Client: The site on this Pseudoalteromonas PLAT domain-containing protein mixes exposed aromatic and aliphatic side chains with charges of both signs. How does a nanobody cover the greasy parts while satisfying the polar ones?

The target sequence: MNYITVAIALVTIPTSSDISLIFKNTASSSEHIVIDDQTEFQFLGSLSNGDKVFNYRRYFNGGLRASLRLVVIGVKHDLVGMYEINDWATHIDELCVYFDYPASTGNSICLESGRLPVQAWIDGALPTLFR

The starting nanobody: EVQLVESGGGLVQPGGSLRLSCAASGFTFSIHDMSWVRQAPGKGLEWIGRISSLGSTKYNPSLESLVTISRDNSKNTLYLQMNSLRAEDTATYYCAKVRGLSLYDLRYMDYWGQGTTVTVSS

Folding the sequences together gives this model.
């Protein structure tokens, strides 16, 4: 269990079923998240403020289109919000979520004063944290 | 630097089978969707299918019975198995890294290999 980045959340201290249940119960409270047999998600880990960070992808239109989100769930299992993204994040550390983008176009979303920012700069865009 | 290198092409008789490989480097292969696309001589590009980072697949309906896409994330390798090949399957076959929201739209494939040629002929 030596990796922070996983395809499935089986490597965390909480069991993978616990993390999946937290995600499904919390994220499903948003009208902007669908969880069904076309949904894939991946637990990335926890930031130093306790926020749990997930990659989310759902296929629709017969599997020809996809919606990608970075979903953030707080320590009290509350939905902090999500960002619309174009690629899954690769990993996190204690402060930041990282993407395979050039630094010149924004390649990370980091805690600012203990919280993820309302507006992030990644991939040359300014996605907003929303619920 | 992102690199995709296809291999395994060649001459095959009608009814034969062939397995193509795509070796990937320079990016985090295990989190990206990947796609196969082909181009027959004198024709446009034809999307074959894609595979998600977690292994789920979607195929062009016209090719679905001929092809199987798989991946080995531990080897950074994408595969295309083709069976019951016919002359119309003669083409250059490309692997591509998928970026974004559309899985068949070529504008959302940001890196391509140079291709490997398959010739189906007696």
């Amino acid at each position: 269990m030596n990796y922070i980045t996983v395809a499935i959340a089986l490597v965390t201290i909480p069991t993978s079923s616990d993390i999946s249940l937290i995600f499904k119960n919390t994220a499903s409270s948003s009208e902007h998240i669908v969880i069904d047999d076309q949904t894939e998600f991946q637990f990335l880990g926890s930031l130093s403020n306790g926020d749990k960070v997930f990659n989310y992808r759902r296929y629709f239109n017969g599997g020809l289109r996809a919606s990608l989100r970075l979903v953030v769930i707080g320590v009290k299992h509350d939905l902090v919000g999500m960002y619309e993204i174009n690629d899954w994040a690769t990993h996190i550390d204690e402060l930041c979520v990282y993407f395979d983008y050039p630094a010149s176009t924004g390649n990370s979303i980091c805690l600012e004063s203990g919280r993820l920012p309302v507006q992030a700069w990644i991939d040359g865009a300014l996605p907003t944290l929303f619920r | 630097e992102v690199q995709l290198v296809e291999s395994g092409g060649g001459l095959v008789q009608p009814g034969g089978s062939l397995r193509l490989s795509c070796a990937a480097s320079g990016f985090t292969f295990s989190i990206h969707d990947m796609s196969w696309v082909r181009q027959a001589p004198g024709k446009g590009l034809e999307w074959i299918g894609r595979i998600s980072s977690l292994g789920s697949t979607k195929y062009n309906p016209s090719l679905e019975s001929l092809v199987t896409i798989s991946r080995d994330n531990s080897k950074n390798t994408l595969y295309l198995q083709m069976n019951s090949l016919r002359a119309e399957d003669t083409a250059t076959y490309y692997c591509a890294k998928v970026r974004g929201l559309s899985l068949y739209d070529l504008r959302y494939m940001d890196y391509w290999g140079q291709g490997t040629t398959v010739t189906v002929s007696s």

Consultant: We can compare each variant with the running best. All structures and binding effects here come from a computer model of the interface, not from measurement. Numbering is sequential along each chain, and residues are the nanobody's unless I assign them to the target.

Client: Would Ile31Phe be expected to raise or lower binding relative to the start?

Consultant: Lower it, most likely. Ile31 in CDR1 rests against target Trp88 and Thr90. With phenylalanine the model finds no reliable placement, so crowding by the ring is only an inference.

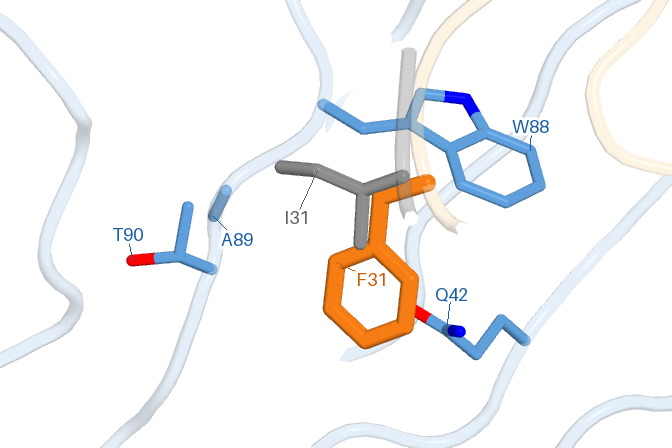
Ile31Phe near target Trp88 and Thr90, with the old side chain gray, the new one orange and target residues blue. The close-ups each come from a single predicted structure, whose polar contacts are dashed; the discussion ignores those that don't recur across predictions.

Client: Assume Ser53Gln + Leu54Val in CDR2. Is binding predicted to drop?

Consultant: Yes, it's predicted to drop. Position 53 trades a hydrogen bond to target Arg57 for contact with target Trp88. Val54 still touches target Glu40, but Ser56 loses its hydrogen bond there. Either substitution could be responsible.

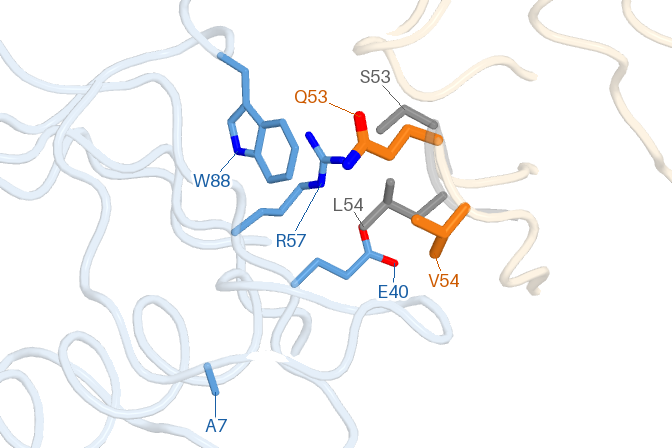
Ser53Gln + Leu54Val near target Glu40, Arg57 and Trp88.

Client: For my report, what is the expected effect of Ser102Met?

Consultant: Essentially no effect is expected. Ser102 in CDR3 only grazes target Leu64 and Arg65. Methionine lies against that arginine, but this uncharged contact apparently adds little.

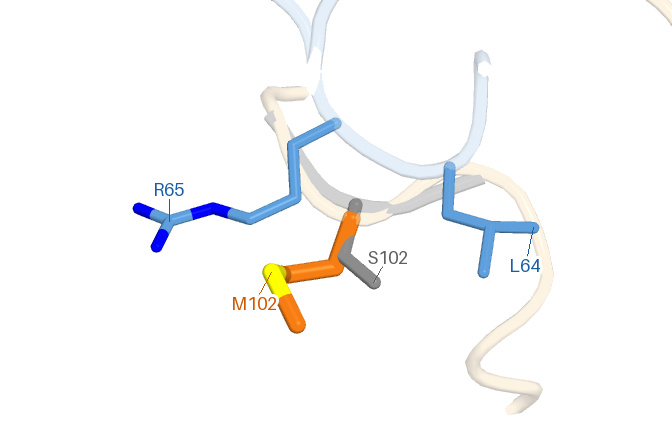
Ser102Met beside target Leu64 and Arg65.

Client: Would Asp33Thr be expected to raise or lower binding?

Consultant: Neither; it would likely stay about level. Asp33 in CDR1 forms a salt bridge with target Arg57 and a hydrogen bond with target Tyr59. Threonine makes neither, and Ser56 loses its bond to target Glu40. A new contact between Leu54 and target Trp88 may compensate, but the contacts don't fully explain the tolerance.

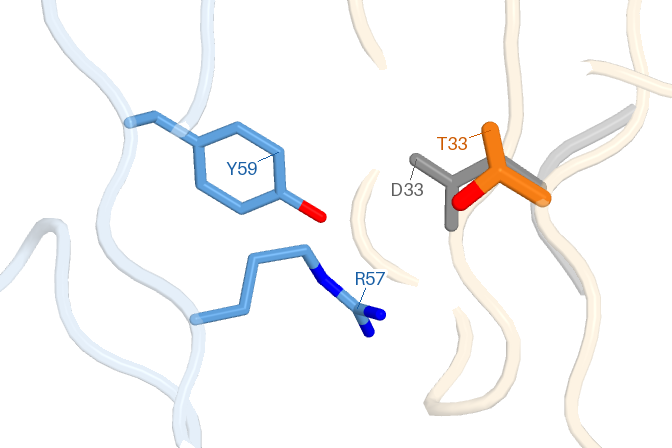
Asp33Thr beside target Arg57 and Tyr59.

Client: With Thr28Tyr, is binding predicted to drop?

Consultant: No, it's predicted to stay about level. This CDR1 position loses its side-chain hydrogen bond to target Asp100 but keeps the backbone one. The ring meets target Thr90 and Asp100, and Leu54 reaches target Trp88, perhaps an even trade.

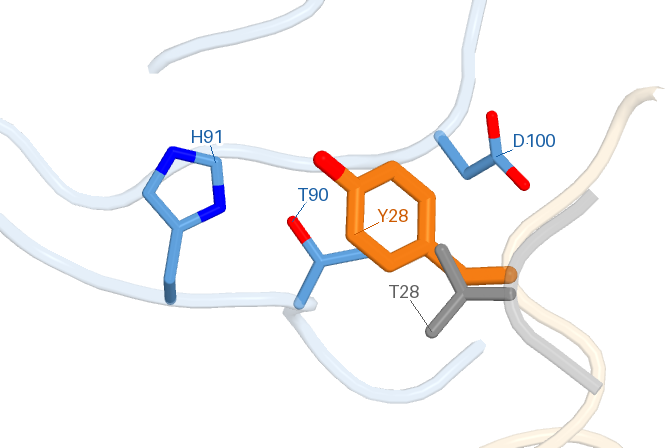
Thr28Tyr near target Thr90, His91 and Asp100.

Client: Briefly, what should I expect from Ser56Glu?

Consultant: It's expected to diminish binding. Ser56 in CDR2 hydrogen-bonds to target Glu40. The variant has no dependable modelled arrangement, though repulsion between two carboxylates is a plausible cause.

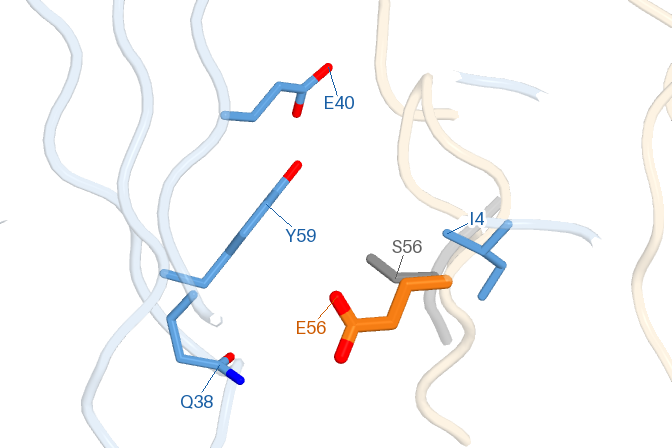
Ser56Glu near target Gln38, Glu40 and Tyr59.

Client: Would Arg99Ser be expected to strengthen or weaken binding?

Consultant: Weaken it, most likely. Arg99 in CDR3 forms salt bridges with target Asp87 and Asp123. Serine manages only a hydrogen bond to the former, and probably lacks the reach and charge for this acidic patch. The start remains the running best.

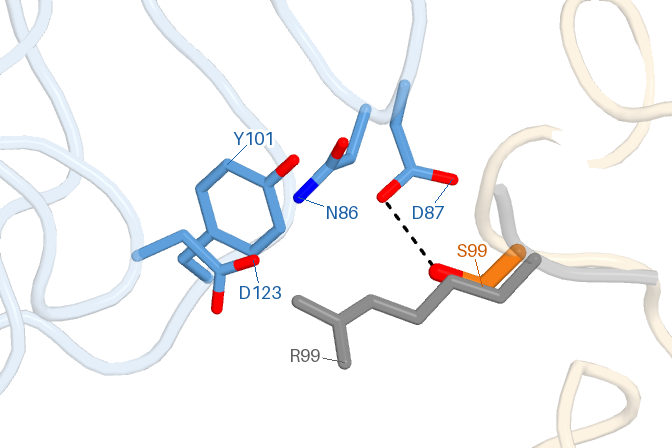
Arg99Ser near target Asp87 and Asp123.

Client: Suppose Leu54Phe + Ser102Asp. Is binding predicted to drop?

Consultant: No, it's predicted to rise, and this becomes the running best. Phe54 keeps leucine's contact with target Glu40 and adds target Trp88, a natural partner for an aromatic ring. Asp102 forms a salt bridge with target Arg65, which serine hardly reaches. Elsewhere, Ile31 gains a backbone hydrogen bond to target Arg57 and Leu103 meets target Ala66, while Ser56 loses its bond to target Glu40. Neither substitution can take the credit alone.

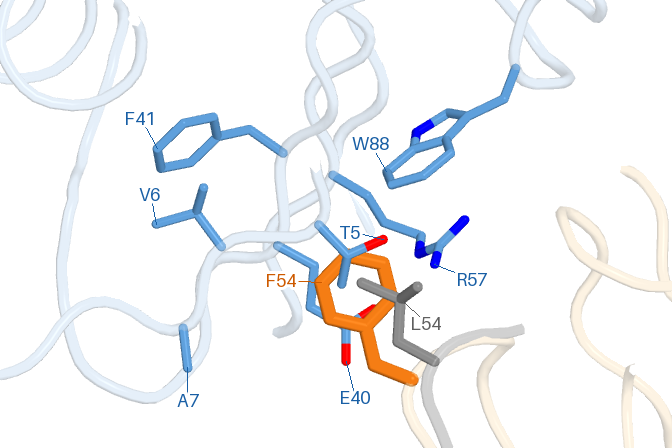
Leu54Phe near target Glu40, Arg57 and Trp88.

Client: On that background, what is the expected effect of Leu103Phe?

Consultant: It's expected to diminish binding sharply. Leu103 in CDR3 nestles among target Tyr59, Leu64, Arg65 and Ala66, pairing its backbone with that of target Leu64. The variant cannot be placed with confidence; a rigid ring may not fit this niche.

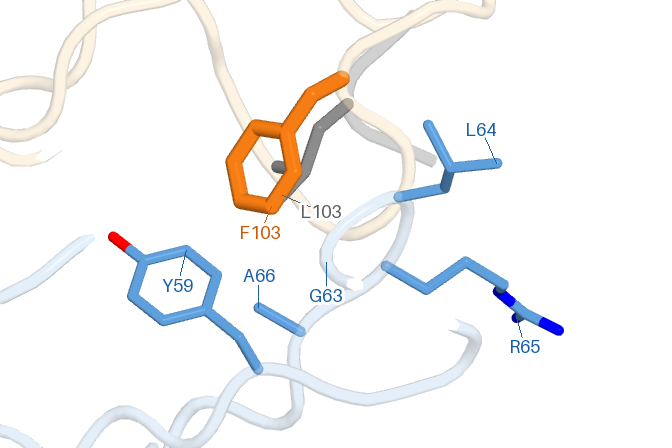
Leu103Phe among target Tyr59, Leu64, Arg65 and Ala66.

Client: Would Ser52Asn + Leu101Phe be expected to raise or lower binding?

Consultant: Lower it greatly, most likely. Position 52 in CDR2 stays against target Tyr59 but loses its hydrogen bond to target Glu40. Position 101 in CDR3 keeps its backbone bond to target Ala66 but loses the packing there.

The changes spread: Asp33 loses its salt bridge, Arg50 its packing against target Tyr59, and Phe54 its contact with target Trp88, while Asp110 approaches the like-charged target Asp87. New hydrogen bonds from His32 to target Asp87 and Ser53 to target Glu40 apparently cannot compensate. The two substitutions' effects can't be separated.

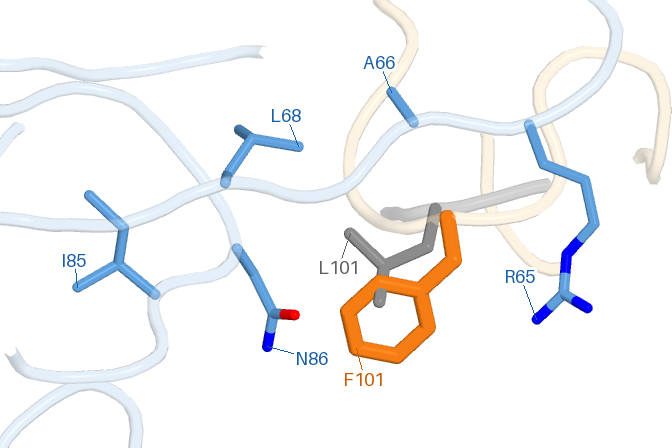
Leu101Phe near target Ala66, Leu68 and Ile85.

Client: Assume Arg50Gly. Is binding predicted to drop?

Consultant: Yes, a large drop is predicted. Arg50 in CDR2 lies against target Tyr59 and hydrogen-bonds to the backbone of target Gly63. Glycine makes no lasting contact, Trp47 and Lys58 both leave target Leu64, and Ile31 loses its backbone bond. The arginine may therefore also brace its neighbours.

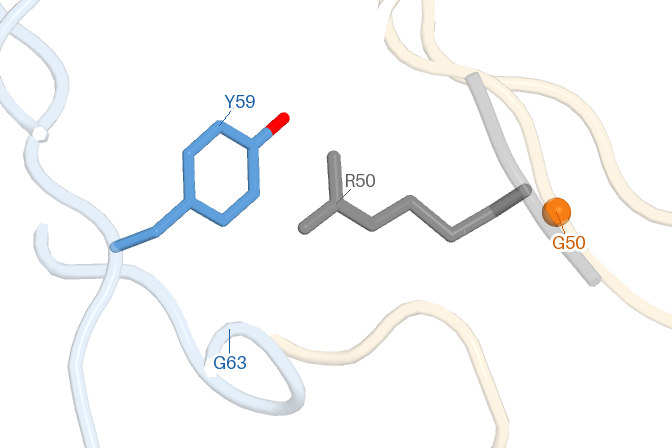
Arg50Gly beside target Tyr59 and Gly63.

Client: In short, what is expected of Ser52Phe + Leu101Tyr?

Consultant: Binding is expected to diminish greatly. No trustworthy structure shows what becomes of the contacts with target Glu40, Tyr59 and Ala66. Both variants that enlarge these two positions fare badly, suggesting limited room at one or both.

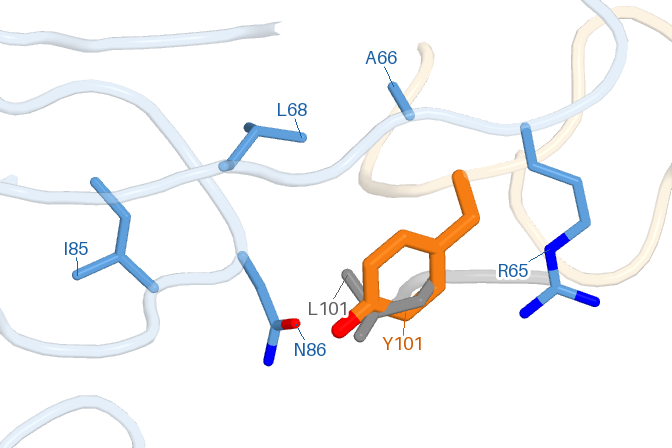
Leu101Tyr near target Ala66, Leu68 and Ile85.

Client: Relative to the running best, would Ile31Val be expected to raise or lower binding?

Consultant: Raise it, most likely, so it is carried forward. Valine keeps the contact with target Trp88, though in this comparison it lacks isoleucine's contact with target Thr90 and backbone bond to target Arg57. His32 gains a hydrogen bond to target Asp100. A smaller side chain may let CDR1 settle better, which also fits the phenylalanine result.

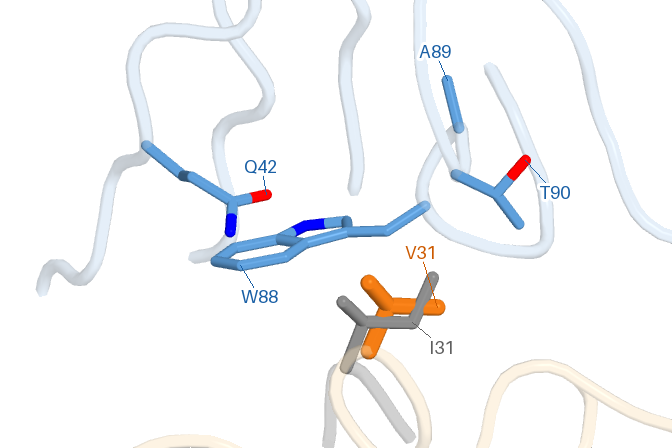
Ile31Val near target Trp88 and Thr90.

Client: If His32Asp is introduced, is binding predicted to drop?

Consultant: Yes, it's predicted to drop. His32 touches target Asp87 and hydrogen-bonds to target Asp100. Aspartate instead puts a negative charge near both, probably repelling them.

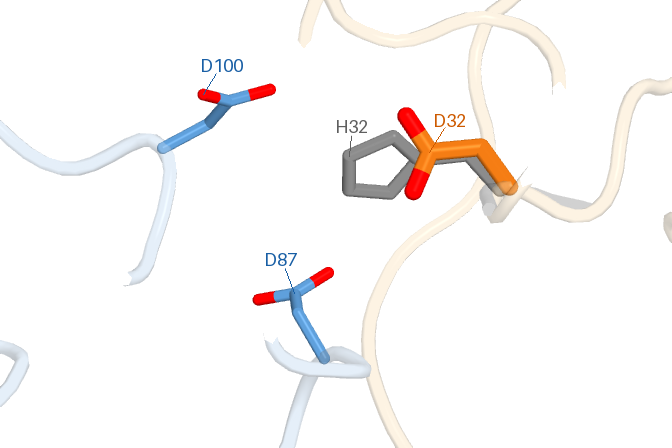
His32Asp beside target Asp87 and Asp100.

Client: What expected effect should I report for Lys58Ala?

Consultant: It's expected to enhance binding, and it is kept. Lys58 in CDR2 hydrogen-bonds to the backbone of target Gly62 and touches target Leu64, whereas alanine simply sits against target Gly63. The contacts alone don't explain the gain, though pinning down a flexible lysine may cost more than it returns.

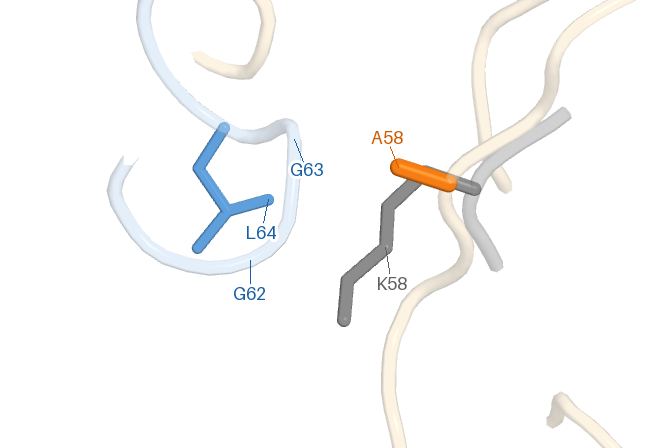
Lys58Ala beside target Gly62, Gly63 and Leu64.

Client: Which design comes out best overall?

Consultant: The one carrying Ile31Val + Leu54Phe + Lys58Ala + Ser102Asp, predicted to bind far better than the start. Its interface is modelled confidently. In that model Val31 does reach target Thr90 and Arg57, Ser56 bonds to target Glu40, and Lys97 pairs with target Asp87 while Arg99 pairs with target Asp123.

Its sequence: EVQLVESGGGLVQPGGSLRLSCAASGFTFSVHDMSWVRQAPGKGLEWIGRISSFGSTAYNPSLESLVTISRDNSKNTLYLQMNSLRAEDTATYYCAKVRGLDLYDLRYMDYWGQGTTVTVSS

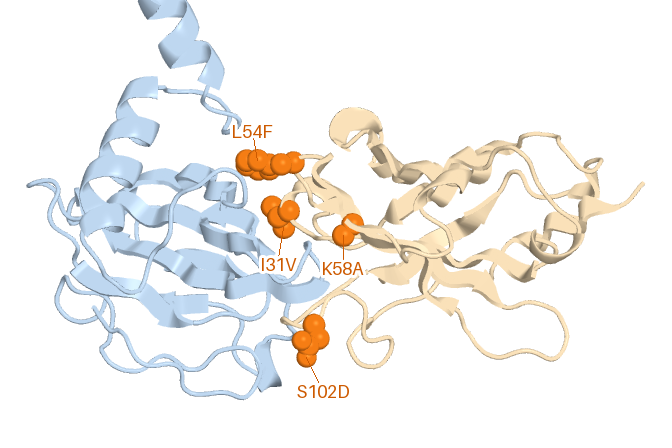
The final complex, with the target pale blue, the nanobody pale orange and side chains that differ from the start as orange spheres.

Client: So what does this target want from a binder?

Consultant: The predictions favor a CDR3 whose backbone at 100, 101 and 103 bonds to target Asn86, Ala66 and Leu64, with Leu103 and Arg50 holding the area around target Tyr59. They favor complementary polar groups: Arg99 and His32 at the target's acidic loops, and serines at 52 and 56 by target Glu40. Phenylalanine at 54 against target Trp88 and aspartate at 102 against target Arg65 are favored as a pair, and small nonpolar side chains suit 31 and 58. Positions 28 and 33 each tolerate the one substitution considered.

They disfavor acids at 32 or 56, phenylalanine at 31 or 103, enlarging 52 and 101 together, pairing Gln53 with Val54, and cutting back the arginine at 50 or 99.